# Interface variants of a minibinder against an integron gene cassette protein

The target was a bacterial integron gene cassette protein, possibly a single domain of it. Its binding site combined β-strands, an adjoining loop and nearby helices.

Target sequence: MPKILSEPQQSLVSKLKSGAKLHHDLATGLFRLHDGPLRRSVHPATVQSLLAAGVMRKSLAGDCSLA

Starting binder, 84 residues: MKKKLSEMSHEERVEYIKSIMESYERKNLSESDRLFARLLYLAVKLGEIGPDEIIDFSDGGEDNKEYARMAREYIAKLEKRLAN

Computed backbone of the complex, before any changes:
């Protein structure tokens, strides 16, 4: 059953499927994406929505991955 | 032609993000957007975000109460760090 994702949500999921790494930086509270050599601060509402929907999960260390 | 963050000094980056944060407050954007901008401002000011990081303001999302609560807690922590 596919969930209807917003444009920012779908973009983030696509980047994770392509191998980008997302983590919750516990020093600042920012969600930061590592996409090869690129670093990006991701809008947290996008991340929190995906976590709440169960599309993503977050480890105790802050690592975020697709469920 | 707009200047890239990677070409700015630390002070220029701080002023740039500050202006965006103030613009968000004037435009009556969602609480989540305003808190995200403030968190970014503080993180840049503290040196936690370097010049090579892309900051994506255009991905603004829906208002999110769980994020807003978390963001207020981190903002308080970062403001305390700046006061030291």
């Amino acid at each position: 059953m596919p969930k209807i994702l917003s444009e920012p949500q779908q973009s983030l999921v696509s980047k994770l499927k392509s191998g980008a790494k997302l983590h919750h930086d516990l020093a600042t509270g920012l969600f930061r994406l590592h996409d090869g050599p690129l670093r990006r601060s991701v809008h947290p509402a996008t991340v929190q929505s995906l976590l709440a929907a169960g599309v993503m999960r977050k480890s105790l260390a802050g690592d975020c991955s697709l469920a | 032609m707009k200047k890239k963050l990677s070409e700015m000094s630390h002070e220029e980056r701080v002023e740039y993000i500050k202006s965006i944060m103030e613009s968000y407050e004037r435009k009556n954007l969602s609480e989540s957007d305003r808190l995200f901008a403030r968190l970014l401002y503080l993180a840049v000011k503290l040196g936690e975000i370097g010049p090579d990081e892309i900051i994506d303001f255009s991905d603004g999302g829906e208002d999110n109460k769980e994020y807003a609560r978390m963001a207020r807690e981190y903002i308080a922590k970062l403001e305390k760090r700046l006061a030291n």

On the target, the strands presented L30, R32 and R39 to V42, the loop comprised L26 to T28, and H43 led into a helix bearing P44 to S49. Structures and changes in binding were all predicted by computation, with no measurement to confirm them. Every mutation was made in the binder, and each variant was compared with its parent sequence, the best design at that point.

## Helical contacts and the paired strand

In L39V+Y67H, the original leucine of binder helix 2 lay against target L30, and the tyrosine of helix 3 against target P44. The change was predicted to make little difference and was not kept. Binder V39 still met target L30, while H67 reached target P44, A45 and Q48, suggesting that both positions tolerated a somewhat smaller side chain.

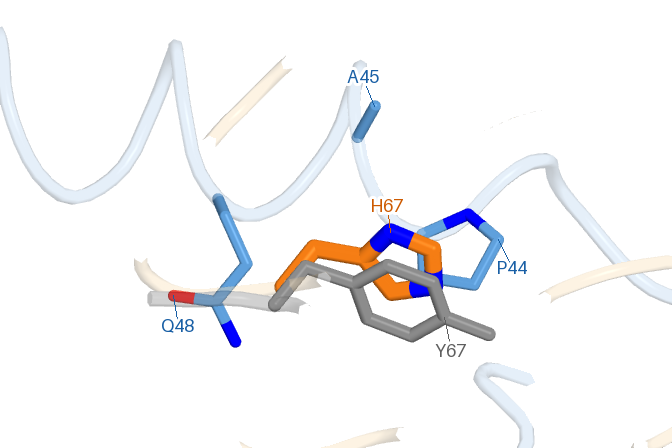
Y67H beside target P44, A45 and Q48, with the old side chain in gray, the new one in orange and target residues in blue. Only one of the repeated predictions is pictured each time, with dashes for its possible hydrogen bonds; some don't hold up in repeat predictions, and the text doesn't count them.

F36L+E53L replaced a ring resting on target L30, H43 and P44, and a glutamate that formed a salt bridge with target R32 and hydrogen-bonded to S41. The variant was expected to fall far short of the parent sequence in binding. It could not be placed reliably on the target, and either the lost ring or the lost charge may have been responsible.

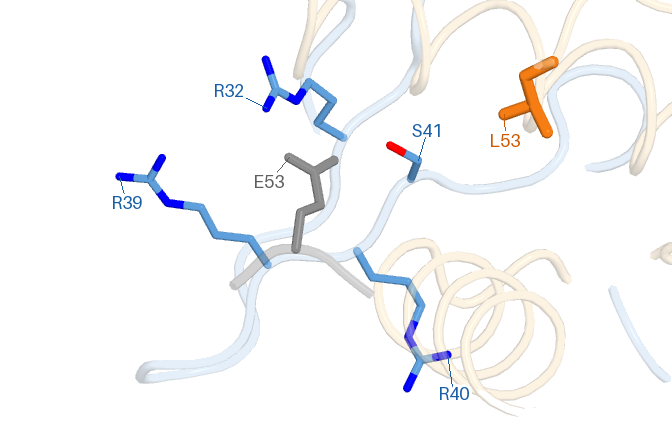
E53L overlaid on the earlier design's pose, with target R32, R39, R40 and S41.

I17F+A43N altered a helix 1 residue without steady target contact and a helix 2 alanine that grazed target T28 and L30. Predicted affinity rose greatly, and the variant became the parent sequence. Binder N43 packed against both target residues and hydrogen-bonded to the T28 backbone, while F17 stayed off the interface. An amide plausibly suited the exposed loop backbone, but the mutations were not tested separately.

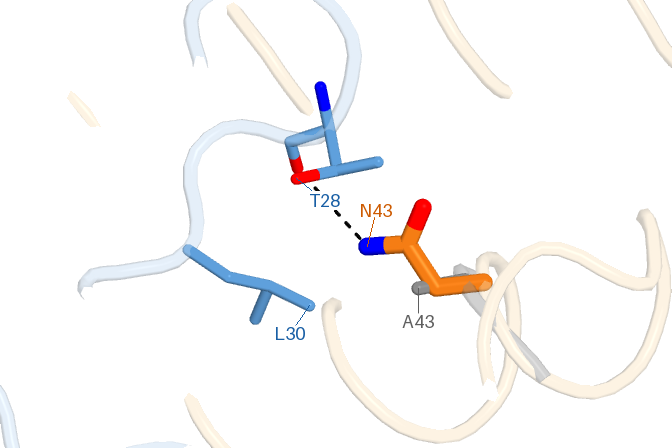
A43N with target T28 and L30.

L39F+D56V changed a leucine touching target G29 and L30, and a strand aspartate that was salt-bridged to target R40 and touched V42 and H43. The computed effect on binding was unfavorable. Binder V56 kept its backbone bond to target S41 but lost the salt bridge. Binder F39 reached target T28, from which binder N43 disengaged, so lost charge pairing and crowding were both possible causes.

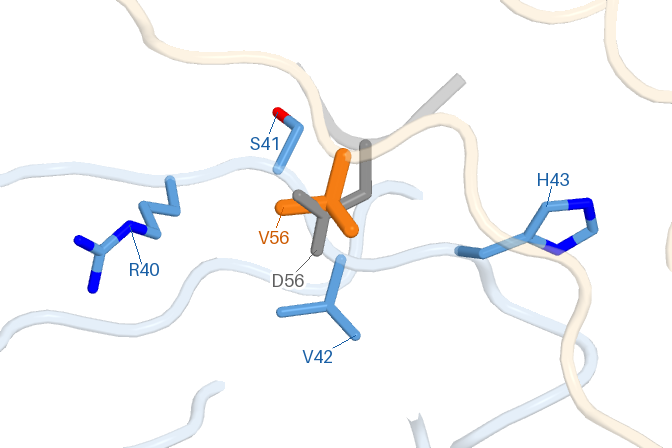
D56V with target R40, S41, V42 and H43.

I54L+E62L involved an isoleucine that paired with the backbone of target R39 and S41 and leaned on R40, and a loop glutamate with no lasting partner. The modelled interaction was roughly preserved, and the parent sequence stood. Binder L54 made the same contacts, probably because strand pairing relies on main-chain atoms, while L62 only brushed target A45.

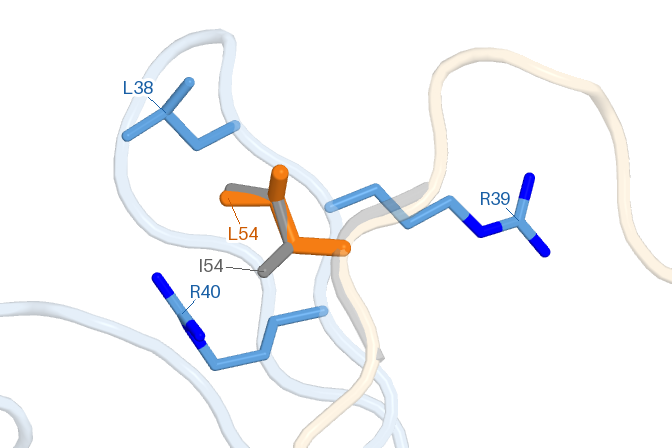
I54L with target L38, R39 and R40.

F36P+L78P replaced a helix 2 ring lying on target H43 and P44, and a helix 3 leucine at the fringe of target A27 and T28. Predicted binding was far worse than that of the parent sequence, and no reliable complex emerged. Proline lacks the amide hydrogen needed for helical hydrogen bonding, so either helix may have been distorted.

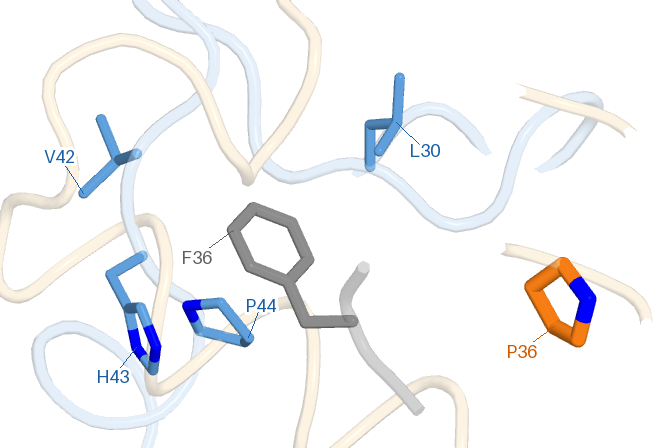
F36P overlaid on the earlier design's pose, with target L30, V42, H43 and P44.

L39Y alone exchanged the leucine against target G29 and L30 for a tyrosine. In the prediction, this hurt binding badly. Binder Y39 hydrogen-bonded to the backbone of both residues and reached target P44, but the bonds from binder N43 to target T28 and binder D33 to target H43 disappeared. The F39 variant had shown the same losses, suggesting that a ring here displaced neighboring contacts.

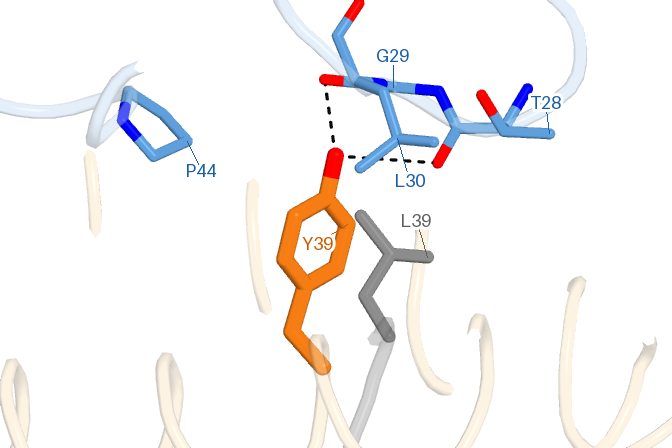
L39Y with target T28, G29, L30 and P44.

## The glycine-containing loop and the adjoining strand

E62D shortened a binder loop side chain that had no steady contact with the target. The variant was expected to bind about as well as the parent sequence and was not retained. Binder D62 likewise found no partner, consistent with a position outside the interface.

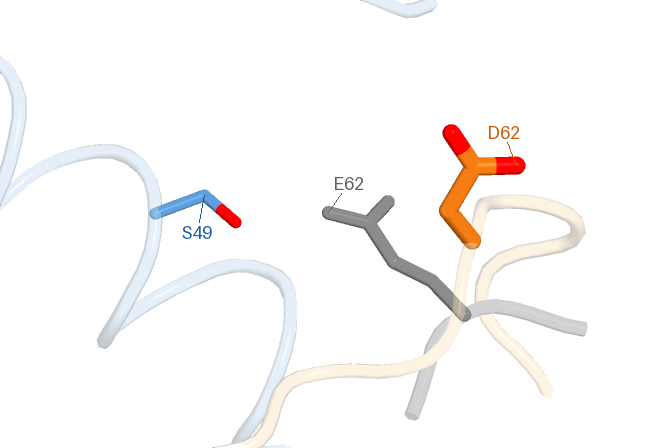
E62D with target S49.

D59A removed a carboxylate from the same loop, again one without a regular target partner. Predicted affinity rose, and the mutation joined the parent sequence. Binder A59 packed against target H43, and the backbone of binder G60 hydrogen-bonded to target S6, Q9 and T46. A small, uncharged side chain probably let the loop settle closer without the cost of burying a charge.

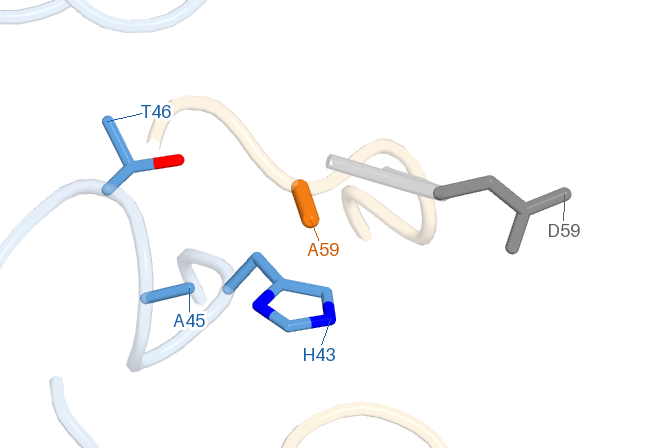
D59A with target H43, A45 and T46, the old binder overlaid on the new pose.

E53Q+M70W changed the glutamate paired with target R32 and a helix 3 methionine touching target H24. The prediction for binding was unfavorable. Binder W70 still met target H24, and Q53 hydrogen-bonded to target R32 and S41 but could not form a salt bridge. A neutral amide may have been a poorer partner for arginine, although the bulky tryptophan could also have contributed.

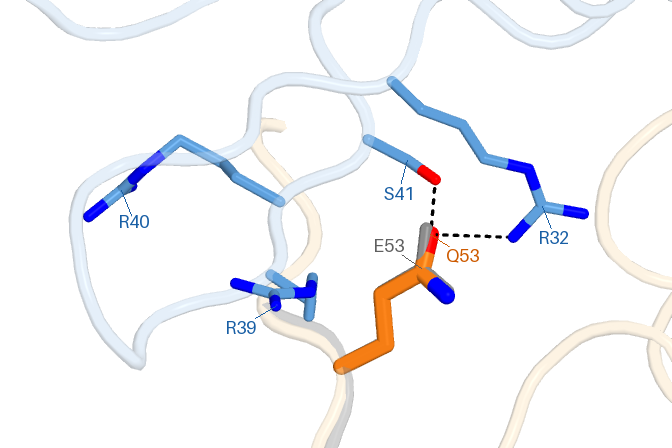
E53Q with target R32, R39, R40 and S41.

G61L added a side chain where the binder loop skimmed target Q9, A45, T46 and S49. The modelled interaction was weakened. Binder L61 packed against target H43 and A45, but binder A59 left H43 and binder G60 lost its bonds to target S6 and Q9. The added bulk apparently unseated the loop.

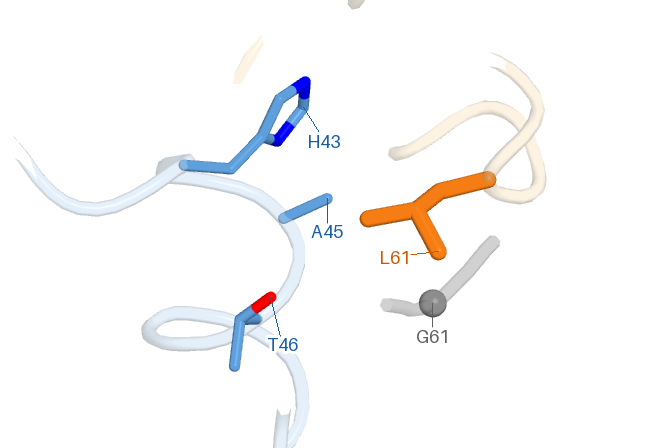
G61L with target H43, A45 and T46, the old binder overlaid on the new pose.

D56T+M70N replaced the aspartate paired with target R40 and the methionine against target H24. Computed binding was worse than that of the parent sequence. Binder T56 retained only its backbone bond to target S41, and N70 left target H24, merely grazing Q48. As with D56V, the lost salt bridge was a plausible cause, but a second mutation obscured its share.

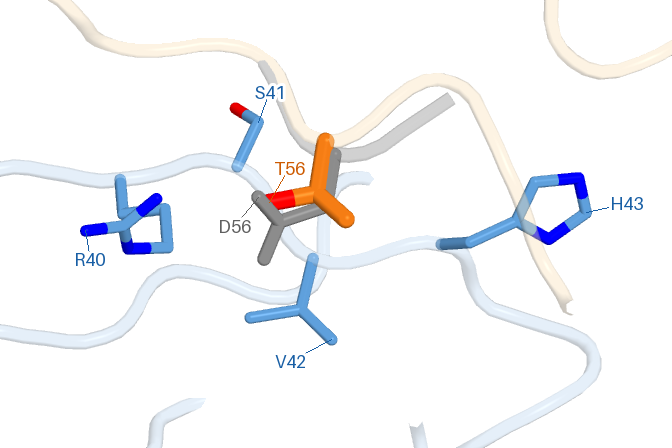
D56T with target R40, S41, V42 and H43.

E53W+I55T altered the glutamate bonded to target R32 and S41, and a strand isoleucine in slight contact with S41. The variant was expected to bind far less well than the parent sequence. No dependable pose was obtained. Tryptophan could not have supplied the charge pairing, and threonine may also have disturbed the strand.

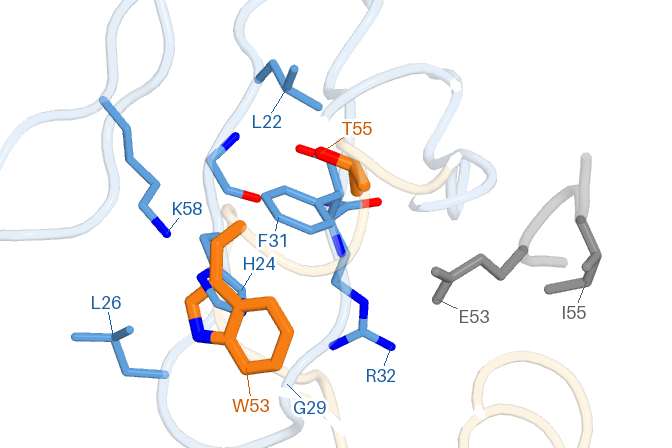
E53W+I55T overlaid on the earlier design's pose, with target residues including H24, L26, G29, F31 and R32.

I55V trimmed a single carbon from that isoleucine at the edge of target S41. The change was predicted to hurt severely. Binder V55 grazed S41 as before, so its own contacts did not explain the result. Nearby, binder D56 lost its salt bridge to target R40 and binder I54 left target L38, hinting that position 55 helped to set the strand in place.

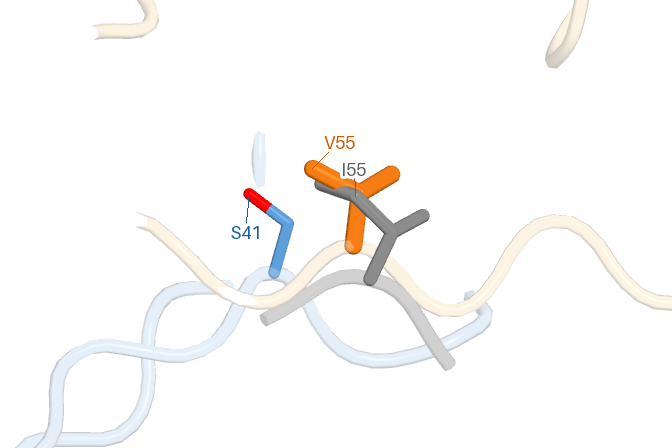
I55V with target S41.

## Contacts around the target loop and strand edge

L39P substituted a helix 2 leucine that, in this parent sequence, only lightly touched target T28, G29 and L30. Predicted affinity fell steeply. Binder P39 had no steady contact, and distant interactions, binder G60 with target S6 and binder M70 with target H24, were lost. Distortion of the helix seemed a likelier cause than removal of the leucine's marginal contacts.

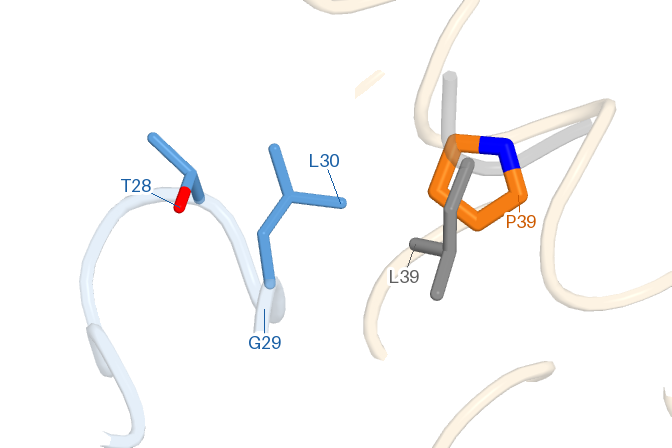
L39P with target T28, G29 and L30.

G61Q+Y74I changed the loop glycine near target A45 and a helix 3 tyrosine that lay against target H24, L26, T28 and G29 and hydrogen-bonded to the L26 backbone. The computed verdict was unfavorable. Binder I74 touched only target G29. Binder Q61 met target A45, while the loop lost the same contacts as with G61L, so either mutation could have been costly.

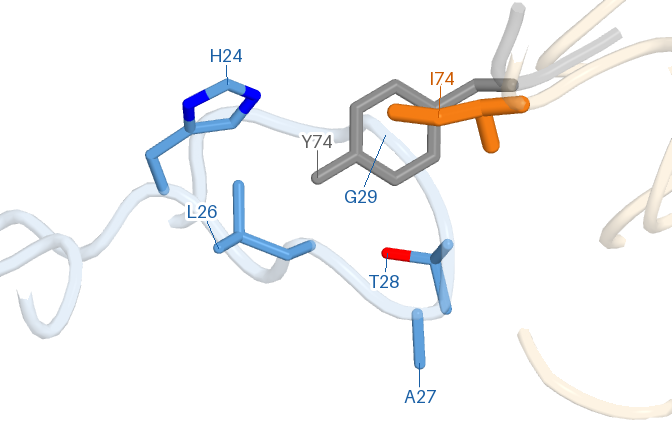
Y74I with target H24, L26, A27, T28 and G29.

I55Q+Y74K replaced the same tyrosine together with the isoleucine bordering target S41. The modelled interaction was strengthened, and both mutations entered the parent sequence. Binder K74 kept the bond to the target L26 backbone and packed against T28, while Q55 remained peripheral. Binder F36 gained target L30 and V42, and binder L40 also gained L30. A slender hydrogen-bond donor may have held the target loop while letting helix 2 approach.

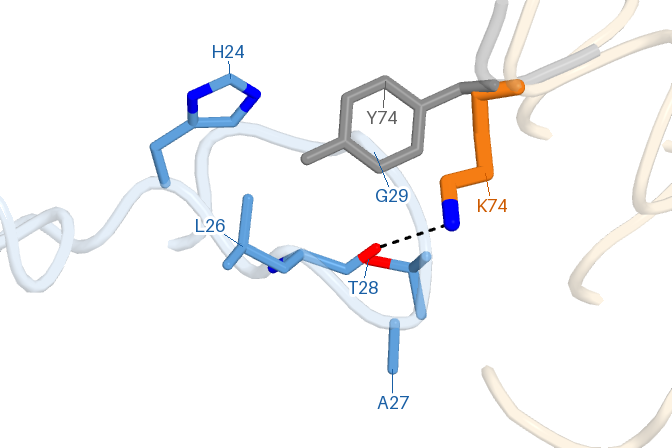
Y74K with target H24, L26, A27, T28 and G29.

Q55I restored isoleucine where the glutamine skirted target S41. Predicted binding was on par with that of the parent sequence, which kept Q55. Binder I55 was equally peripheral, although binder I54 regained target L38 and binder L40 lost target L30. This near equivalence pointed to Y74K as the main source of the preceding gain.

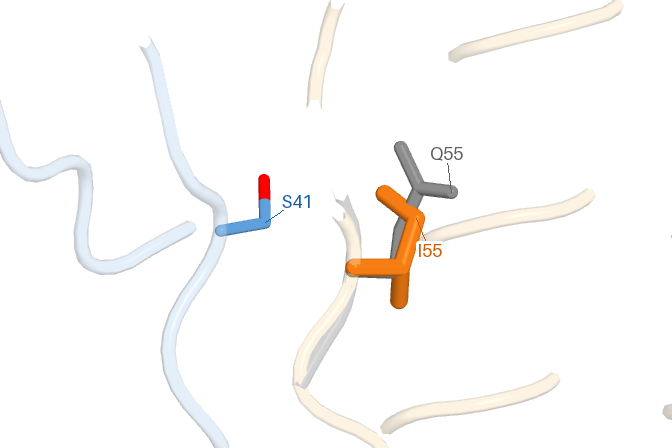
Q55I with target S41.

E53W+G61Q replaced the glutamate engaging target R32, R39, R40 and S41, and the glycine skimming target Q9, A45, T46 and S49. The model indicated that the change hurt greatly. Binder W53 touched only target R40, while Q61 met target H43 and hydrogen-bonded to T46. These new contacts apparently could not offset the losses, which included the R32 salt bridge and the backbone bond from binder D56 to target H43.

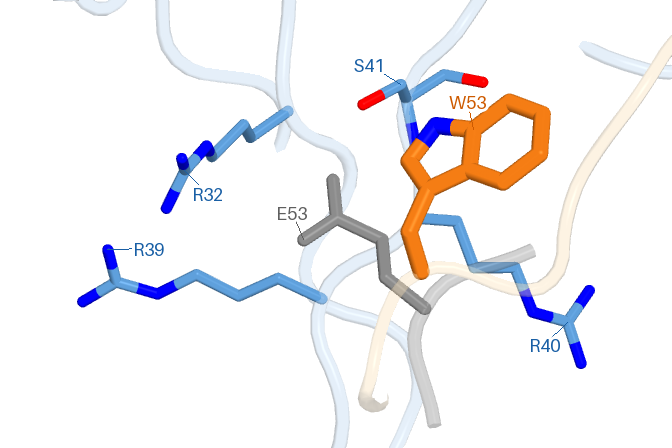
E53W with target R32, R39, R40 and S41.

## The complete interface

The best design carried I17F+A43N+I55Q+D59A+Y74K. Its interface was modelled with confidence, and it was predicted to bind far better than the starting binder.

Final binder: MKKKLSEMSHEERVEYFKSIMESYERKNLSESDRLFARLLYLNVKLGEIGPDEIQDFSAGGEDNKEYARMAREKIAKLEKRLAN

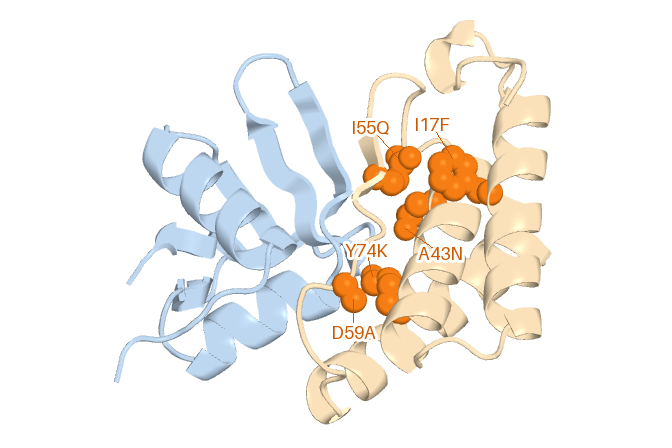
The final complex, with the target in pale blue, the binder in pale orange and side chains that differ from the start as orange spheres.

The predictions favored a binder strand that paired with the target backbone through positions 54 and 56, with acidic side chains at 53 and 56 facing target R32 and R40. Every variant lacking either acid fared worse, though each carried a second mutation. Binder position 54 accepted isoleucine or leucine, and position 55 accepted isoleucine or glutamine but not the shorter valine.

On the binder helices, the favored arrangement placed F36, L39, L40 and Y67 over the surface spanning target L30 to P44, with D33 bonded to target H43. Polar side chains able to reach the target loop backbone, asparagine at 43 and lysine at 74, bordered this patch. In the binder loop, alanine at 59 and glycine at 61 appeared to let the G60 backbone reach the target, whereas position 62 mattered little.

The predictions disfavored proline in the binder helices, aromatic rings at 39 and bulky side chains at 61. At the latter two positions, larger residues made contacts of their own while neighboring hydrogen bonds were lost.